# Substitutions in a minibinder against a Cytophagales NlpC/P60 family protein

The target is an NlpC/P60 family protein from Cytophagales.

Target sequence: MNFPYTSGRTLLCICIAALLLQACETLKRSPASLHTSTTKGRTSPPPRATTNSKPAPKPSGPYDRHVRTVIQEARSYTGTPYRAGGNDKRGIDCSGLICSVYTQVGYSVPRVSWQQSEFGREVERIEDIRPGDWIFFVPDAGKEGYVSHAGIVTEVHGKSDIRFIHASSSRGVREDNLFSSYFKNRFVKALRPF

Starting binder sequence: MSELEKIYEKFMKIYQILMKEYGEYFSEDEINYADMKYDYYYQVYFYIENGDDEETREELEDFAEFLLKLVEKILEKMEQ

Modelled complex:
Amino acid sequence: MNFPYTSGRTLLCICIAALLLQACETLKRSPASLHTSTTKGRTSPPPRATTNSKPAPKPSGPYDRHVRTVIQEARSYTGTPYRAGGNDKRGIDCSGLICSVYTQVGYSVPRVSWQQSEFGREVERIEDIRPGDWIFFVPDAGKEGYVSHAGIVTEVHGKSDIRFIHASSSRGVREDNLFSSYFKNRFVKALRPF
Amino acid sequence: MSELEKIYEKFMKIYQILMKEYGEYFSEDEINYADMKYDYYYQVYFYIENGDDEETREELEDFAEFLLKLVEKILEKMEQ
């Protein structure tokens, strides 16, 4: 007769809970030093250390002409695992996907989501969203707030089917529908970057 | 690397472990929500720099509480 075996998976989960509880108690016991930190971004995991960052030549002509290339480049990351601060196909985060894709095509864009959310020109109406636009989300439905997630629109199929590519932290780079209940309720703005 | 940065990185690794090993216990909507919360806390990490202030500690406590809620959900589903 086996008493309820504590599977390794169950034990790991319990150990994680204990570590989190201990860390939370440690944070509450130590009063923070009162120092105004300067906003120097920790820019990330180390970039590739080479200096052969040859930017692609700047694209000629209107952005609309290059949207297909942008989307093709973004889709080449499909399945790339998520990595906070990541910038390449070994691992990438949501704003890093935008930055890496656009740099490869020859556009210069900001690195982090809230800077990206102020870049370019706002698309005022959802029905005006086009492939190549950027869309931005907050974590809690209905809140004004800090933009925490972003994606590139890949396809528009009428008024209720807008597909976008993004880096999911648990599922890697994938495409989802803006009008799924989850994303629709957290969408805050769309931008046309160029 | 500051002590807060080290704790933050540990929490980031814990999130990745939880979702990789236990993601099957979550619906797609729950995963999307968790990912967005994680993206928020990840971006706070870029602004910890040398600062160890009350606001940063509160954000890290909230991150820990978020992770604990994920663990609680996983344990509940494992009992089923």
């Amino acid at each position: 007769m086996n008493f309820p075996y504590t599977s390794g998976r169950t034990l790991l989960c319990i150990c994680i809970a204990a570590l989190l509880l201990q860390a939370c108690e440690t944070l509450k016991r130590s009063p923070a030093s009162l120092h105004t930190s300067t906003t120097k971004g920790r820019t990330s995991p180390p970039p590739r250390a080479t200096t052969n960052s040859k930017p692609a030549p700047k694209p000629s002509g209107p952005y609309d002409r290059h949207v297909r290339t942008v989307i093709q480049e973004a889709r080449s990351y499909t399945g790339t695992p998520y990595r906070a601060g990541g910038n390449d196909k070994r691992g990438i985060d949501c704003s890093g996907l935008i930055c890496s894709v656009y740099t490869q095509v020859g556009y210069s864009v900001p690195r982090v989501s809230w800077q990206q959310s102020e870049f370019g020109r706002e698309v005022e109406r959802i029905e005006d969203i086009r492939p190549g636009d950027w869309i931005f989300f907050v974590p809690d439905a209905g809140k004004e707030g800090y933009v925490s997630h972003a994606g590139i629109v890949t396809e528009v199929h009428g008024k209720s089917d807008i597909r976008f590519i993004h880096a999911s932290s648990s599922r890697g780079v994938r495409e989802d529908n803006l009008f799924s209940s989850y994303f629709k309720n957290r969408f805050v703005k769309a931008l046309r970057p160029f | 690397m500051s002590e807060l940065e080290k704790i933050y990185e540990k929490f980031m690794k814990i999130y990745q472990i939880l979702m990789k090993e236990y993601g099957e216990y979550f619906s797609e909507d729950e995963i999307n929500y968790a990912d967005m919360k994680y993206d928020y806390y990840y971006q706070v990490y870029f602004y910890i720099e040398n600062g160890d202030d009350e606001e940063t500690r509160e954000e890290l406590e909230d991150f820990a509480e978020f992770l604990l809620k994920l663990v609680e959900k996983i344990l509940e589903k494992m009992e089923q």

All structures and outcomes here are computational predictions, not experimental measurements.

## 1. Positions 35 and 71

Changing binder D to L at position 35 and V to I at position 71 leaves the ranking about level with the starting design, which remains the reference. L35 touches target S169 but cannot reproduce the aspartate's hydrogen bonds to target S168, S169 and S170. Binder I71 moves from target C13 to I16 and A17 as the pose shifts, so new packing may offset the polar losses.

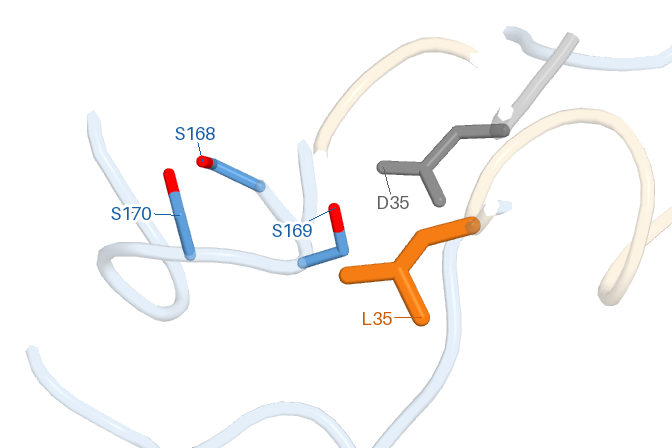
D to L at binder position 35 near target S168, S169 and S170, with the old side chain gray, the new one orange and target residues blue. Here and below, any dashes link polar atoms that lie close in one sampled model; the text follows the consensus of the predictions, so the two can differ.

## 2. Positions 37 and 67

The variant with K to I at position 37 and L to F at position 67 ranks far worse and is discarded. In the reference, these residues pack against target P139 and L20, respectively. The variant has no reliable modelled pose, so contacts cannot explain the decline.

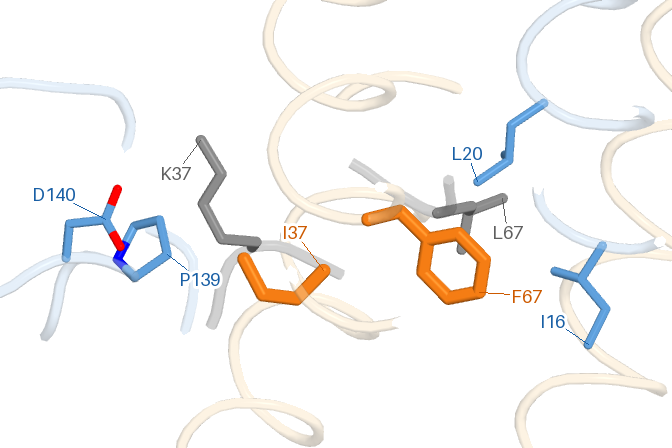
K to I at position 37 and L to F at position 67, with target I16, L20, P139 and D140.

## 3. Positions 31 and 44

Together, I to L at position 31 and V to K at position 44 are predicted to boost binding greatly, and this variant becomes the reference. Both lie in binder helix 2. L31 keeps target R171 and adds S170, while K44 reaches target Y146, probably because lysine is longer than valine. Binder D35 also gains a salt bridge to target R171. Neither substitution can be credited alone.

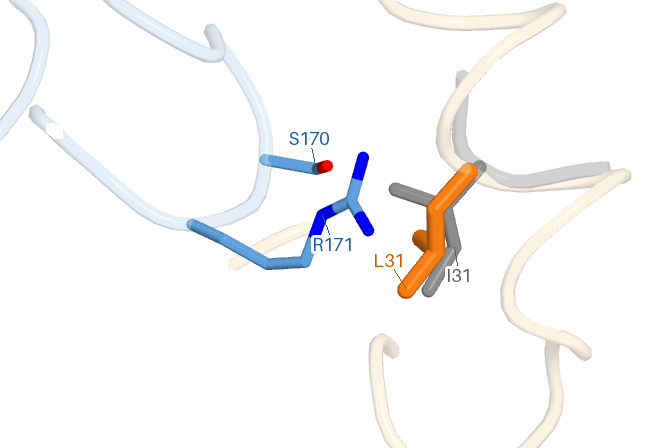
I to L at position 31, with target S170 and R171.

## 4. Positions 11, 36 and 42

Combining F to W at position 11, M to F at position 36 and Y to I at position 42 ranks worse, and the reference stands. Binder W11 adds target L27, but F36 loses target Y182. Lacking tyrosine's reach and hydroxyl, binder I42 retains target A84 but gives up the hydrogen bond to D93. These losses may outweigh the added packing.

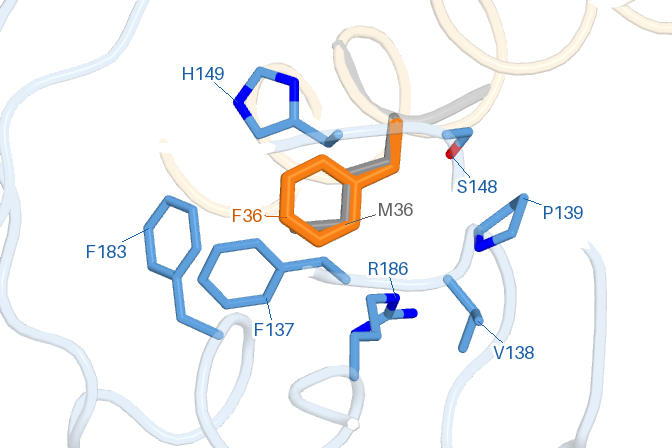
M to F at position 36, with target F137, P139, H149, F183 and R186.

## 5. Positions 28, 32 and 57

A large drop in predicted binding follows E to R at position 28, N to Q at position 32 and R to E at position 57, so none is kept. The pose shifts, and binder R28 and Q32 find no stable partners, forfeiting the salt bridge to target R174 and the hydrogen bonds to target R171 and Y182. Binder E57 only grazes target L27, whereas arginine donated hydrogen bonds to the L27 and S30 backbone.

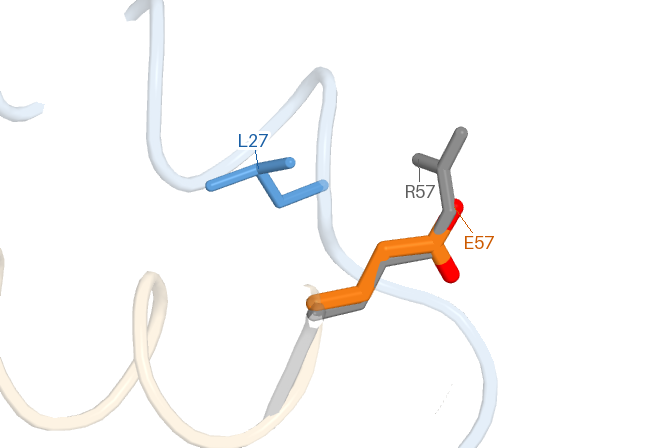
R to E at position 57 near target L27, with the old binder overlaid on the new pose.

## 6. Positions 15 and 71

With Y to T at position 15 and V to M at position 71, the variant ranks far worse and is dropped. Threonine appears too short to preserve binder Y15's hydrogen bond and packing with target S169. Binder M71 extends from target C13 to I16 and A17, but whether its bulk helps or hurts is unresolved.

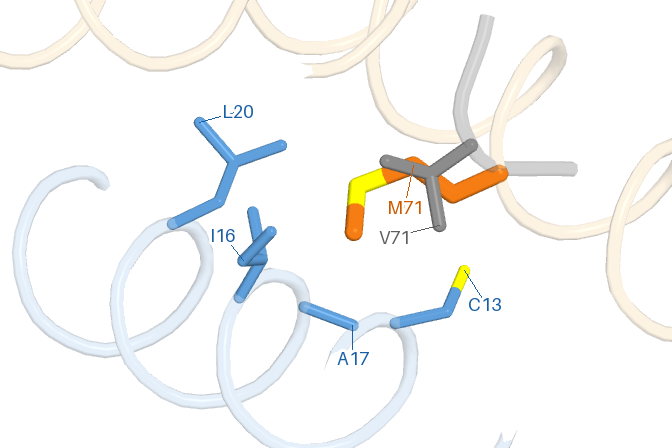
V to M at position 71, with target C13, I16, A17 and L20.

## 7. Positions 11 and 49

Substituting F to L at position 11 and E to Y at position 49 has little effect on predicted binding, leaving the reference in place. Binder F11 packed against target L20 and A23, whereas the smaller leucine merely brushes L20. Y49, in a binder loop, gains contact with target R42. The effects may be small or may cancel.

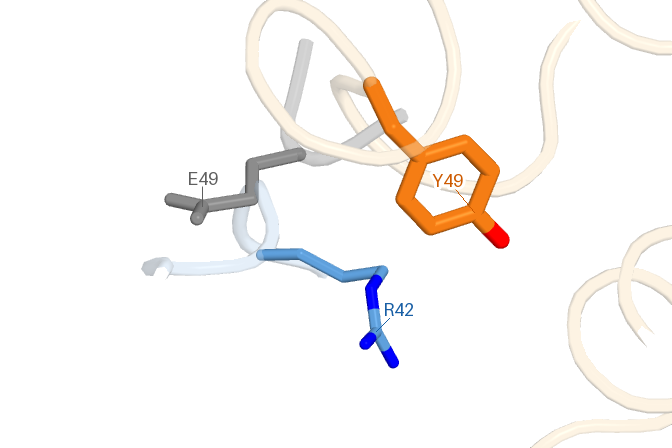
E to Y at position 49 near target R42, with the old binder overlaid on the new pose.

## 8. Positions 28 and 39

The pairing of E to R at position 28 with D to E at position 39 is predicted to diminish binding sharply and is not retained. Binder R28 replaces a salt bridge with a positive charge near target R171 and R174. Binder E39 keeps the hydrogen bonds to target Y82 and H149, though its packing moves from S148 to C94. Charge reversal is the likelier cause, consistent with variant 5.

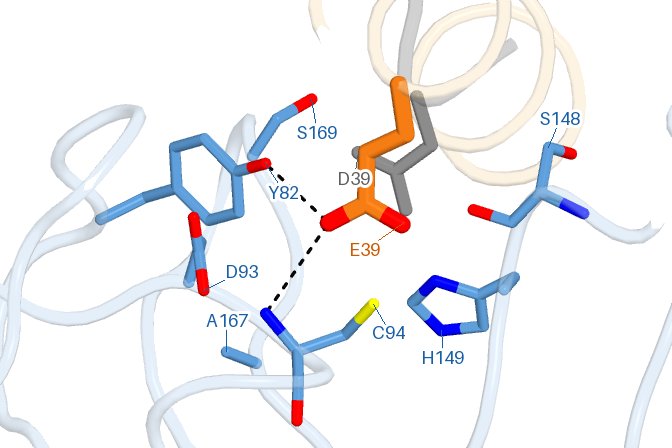
D to E at position 39, with target Y82, C94, S148 and H149.

## 9. Positions 22 and 64

Y to D at position 22, alongside A to V at position 64, ranks far below the reference and is set aside. Binder D22 forms a salt bridge with target R9 but loses tyrosine's packing on R9 and L12 and its hydrogen bond to the R9 backbone. V64 makes fuller contact with target L20. An ion pair may be a poor replacement for the ring, although the valine could also contribute.

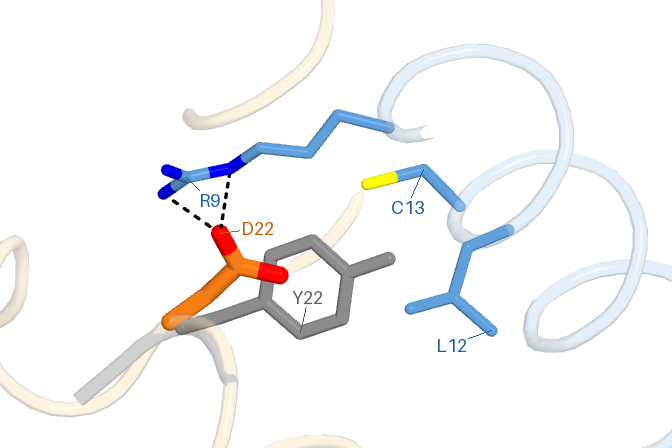
Y to D at position 22, with target R9, L12 and C13.

## 10. Positions 44, 53 and 78

Predicted binding diminishes with K to L at position 44, D to Y at position 53 and M to L at position 78, so the reference holds. Binder Y53 packs against target H35 and T36, and L78 preserves contact with target R9 and T10. L44, like the original valine, does not reach target Y146, and binder D39 loses its hydrogen bond to target Y82. This suggests, without isolating, a benefit from lysine at 44.

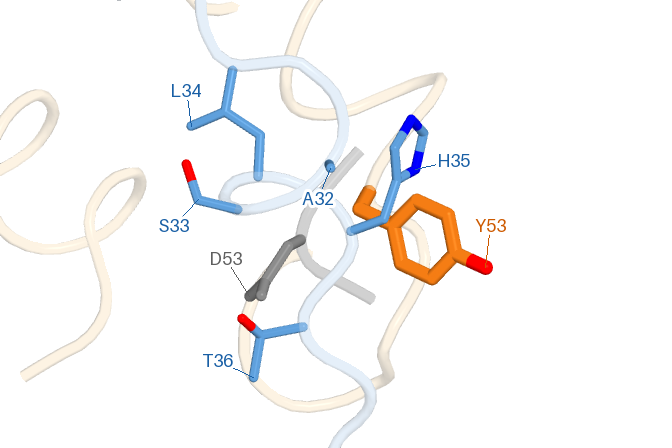
D to Y at position 53, with target L34, H35 and T36.

## 11. Positions 24 and 60

The variant carrying E to Y at position 24 and L to I at position 60 ranks worse and is not adopted. Binder Y24 trades a salt bridge with target R9 for a neutral hydrogen bond and packing, while binder E21 picks up a salt bridge to R9. I60 still touches target L27. The contacts offer no clear explanation.

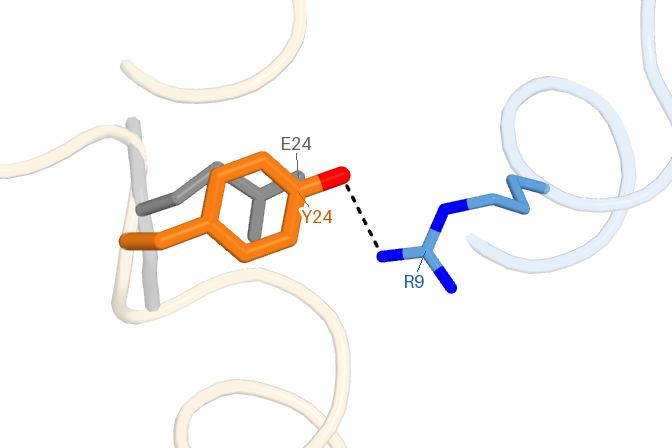
E to Y at position 24, with target R9.

## 12. Positions 21, 37 and 40

The ranking barely moves with E to Q at position 21, K to W at position 37 and Y to I at position 40, and the reference is unchanged. Binder Q21 preserves a backbone hydrogen bond to target R9. W37 keeps target P139 and packs on D140 in place of a salt bridge, while I40 keeps target Y146 and exchanges P139 for S148. These positions appear to tolerate varied chemistry.

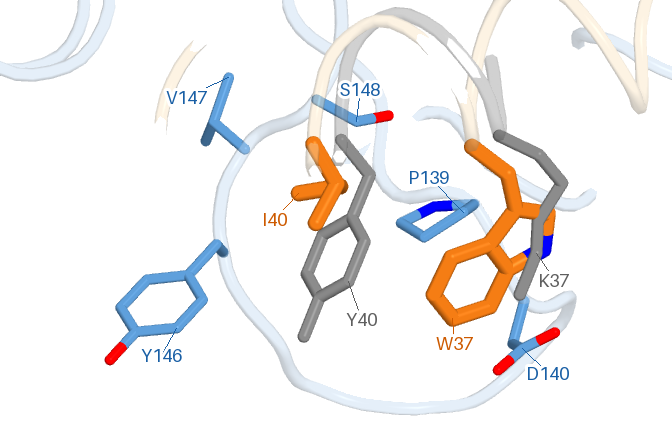
Y to I at position 40 and K to W at position 37, with target P139, D140, Y146 and S148.

## 13. Positions 60 and 74

Introducing L to M at position 60 and I to M at position 74 is predicted to diminish binding, and neither is kept. These binder helix 3 residues still contact target L27 and C13, respectively, so their partners do not explain the result. Flexible methionines may pack less firmly, and binder R57 also loses its hydrogen bond to the target S30 backbone.

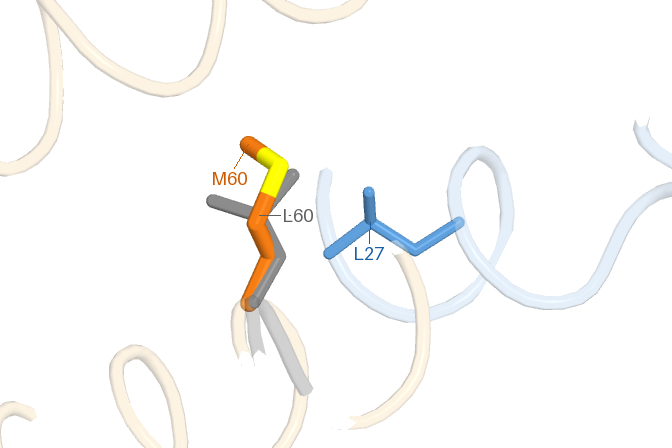
L to M at position 60, with target L27.

## 14. Positions 33, 36 and 61

Y to H at position 33, M to L at position 36 and E to L at position 61 jointly rank better, giving a new reference. Binder H33 hydrogen-bonds to target Y182 through its side chain, where tyrosine used its backbone. L36 loses target F183 but keeps F137, P139, H149, Y182 and R186. Binder L61 extends from target L27 to C24 and K28, and plausibly suits this largely nonpolar helix better than glutamate.

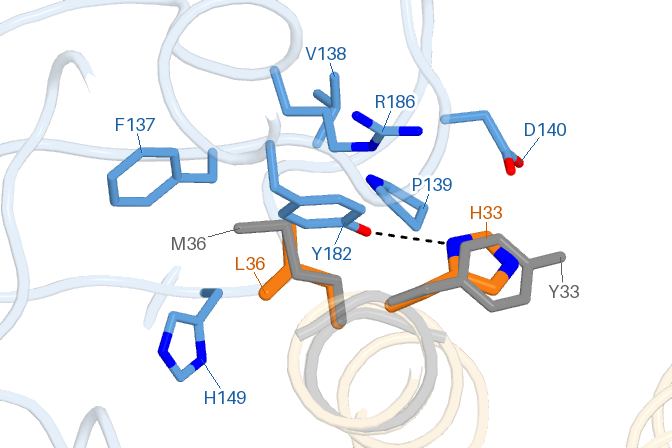
M to L at position 36 and Y to H at position 33, with target F137, P139, H149, Y182 and R186.

## 15. Positions 11 and 12

F to L at position 11 with M to E at position 12 is predicted to boost binding, and both are retained. Binder L11 only grazes target L20 and A23, and position 12 has no stable target contact before or after, so direct contacts do not explain the gain. Elsewhere, binder I14 gains target I16, and binder D53 hydrogen-bonds to the target T36 backbone. Any effect is probably indirect.

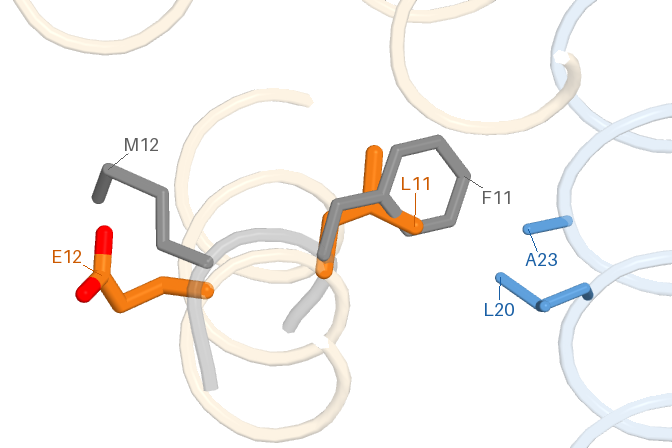
F to L at position 11 and M to E at position 12, with target L20 and A23.

## Final design and target preferences

The best design carries the substitutions of variants 3, 14 and 15. It ranks far better than the start, with a confidently predicted interface.

Final binder sequence: MSELEKIYEKLEKIYQILMKEYGEYFSEDELNHADLKYDYYYQKYFYIENGDDEETREELLDFAEFLLKLVEKILEKMEQ

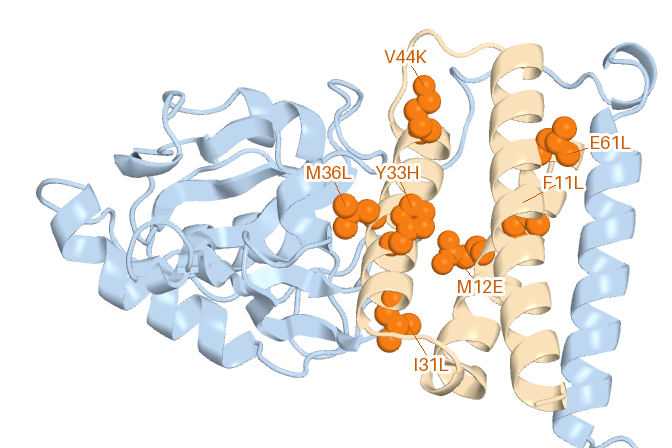
The final complex, with the target pale blue, the binder pale orange and side chains that differ from the start as orange spheres.

Although no substitution is tested alone, the predictions favor a mixed polar and nonpolar face on binder helix 2. This includes an acid at 28 opposite target R174, N32 and H33 beside target Y182, and Y42 reaching target D93. Leucines suit 31 and 36, and lysine at 44 reaches target Y146. Binder D35 and D39 supply hydrogen bonds, though D35 appears replaceable in the starting design.

On binder helices 1 and 3, the predictions favor tyrosines at 15 and 22, for target S169 and R9, and R57 for the target backbone. Aliphatic residues at 60, 61, 67 and 74 cover the target helix from C13 to K28, while position 11 needs no aromatic ring. The changes to avoid, judging from the lower-ranked combinations, are arginine at 28, glutamate at 57, smaller replacements for tyrosines 15, 22 and 42, and replacing L60 with isoleucine or methionine.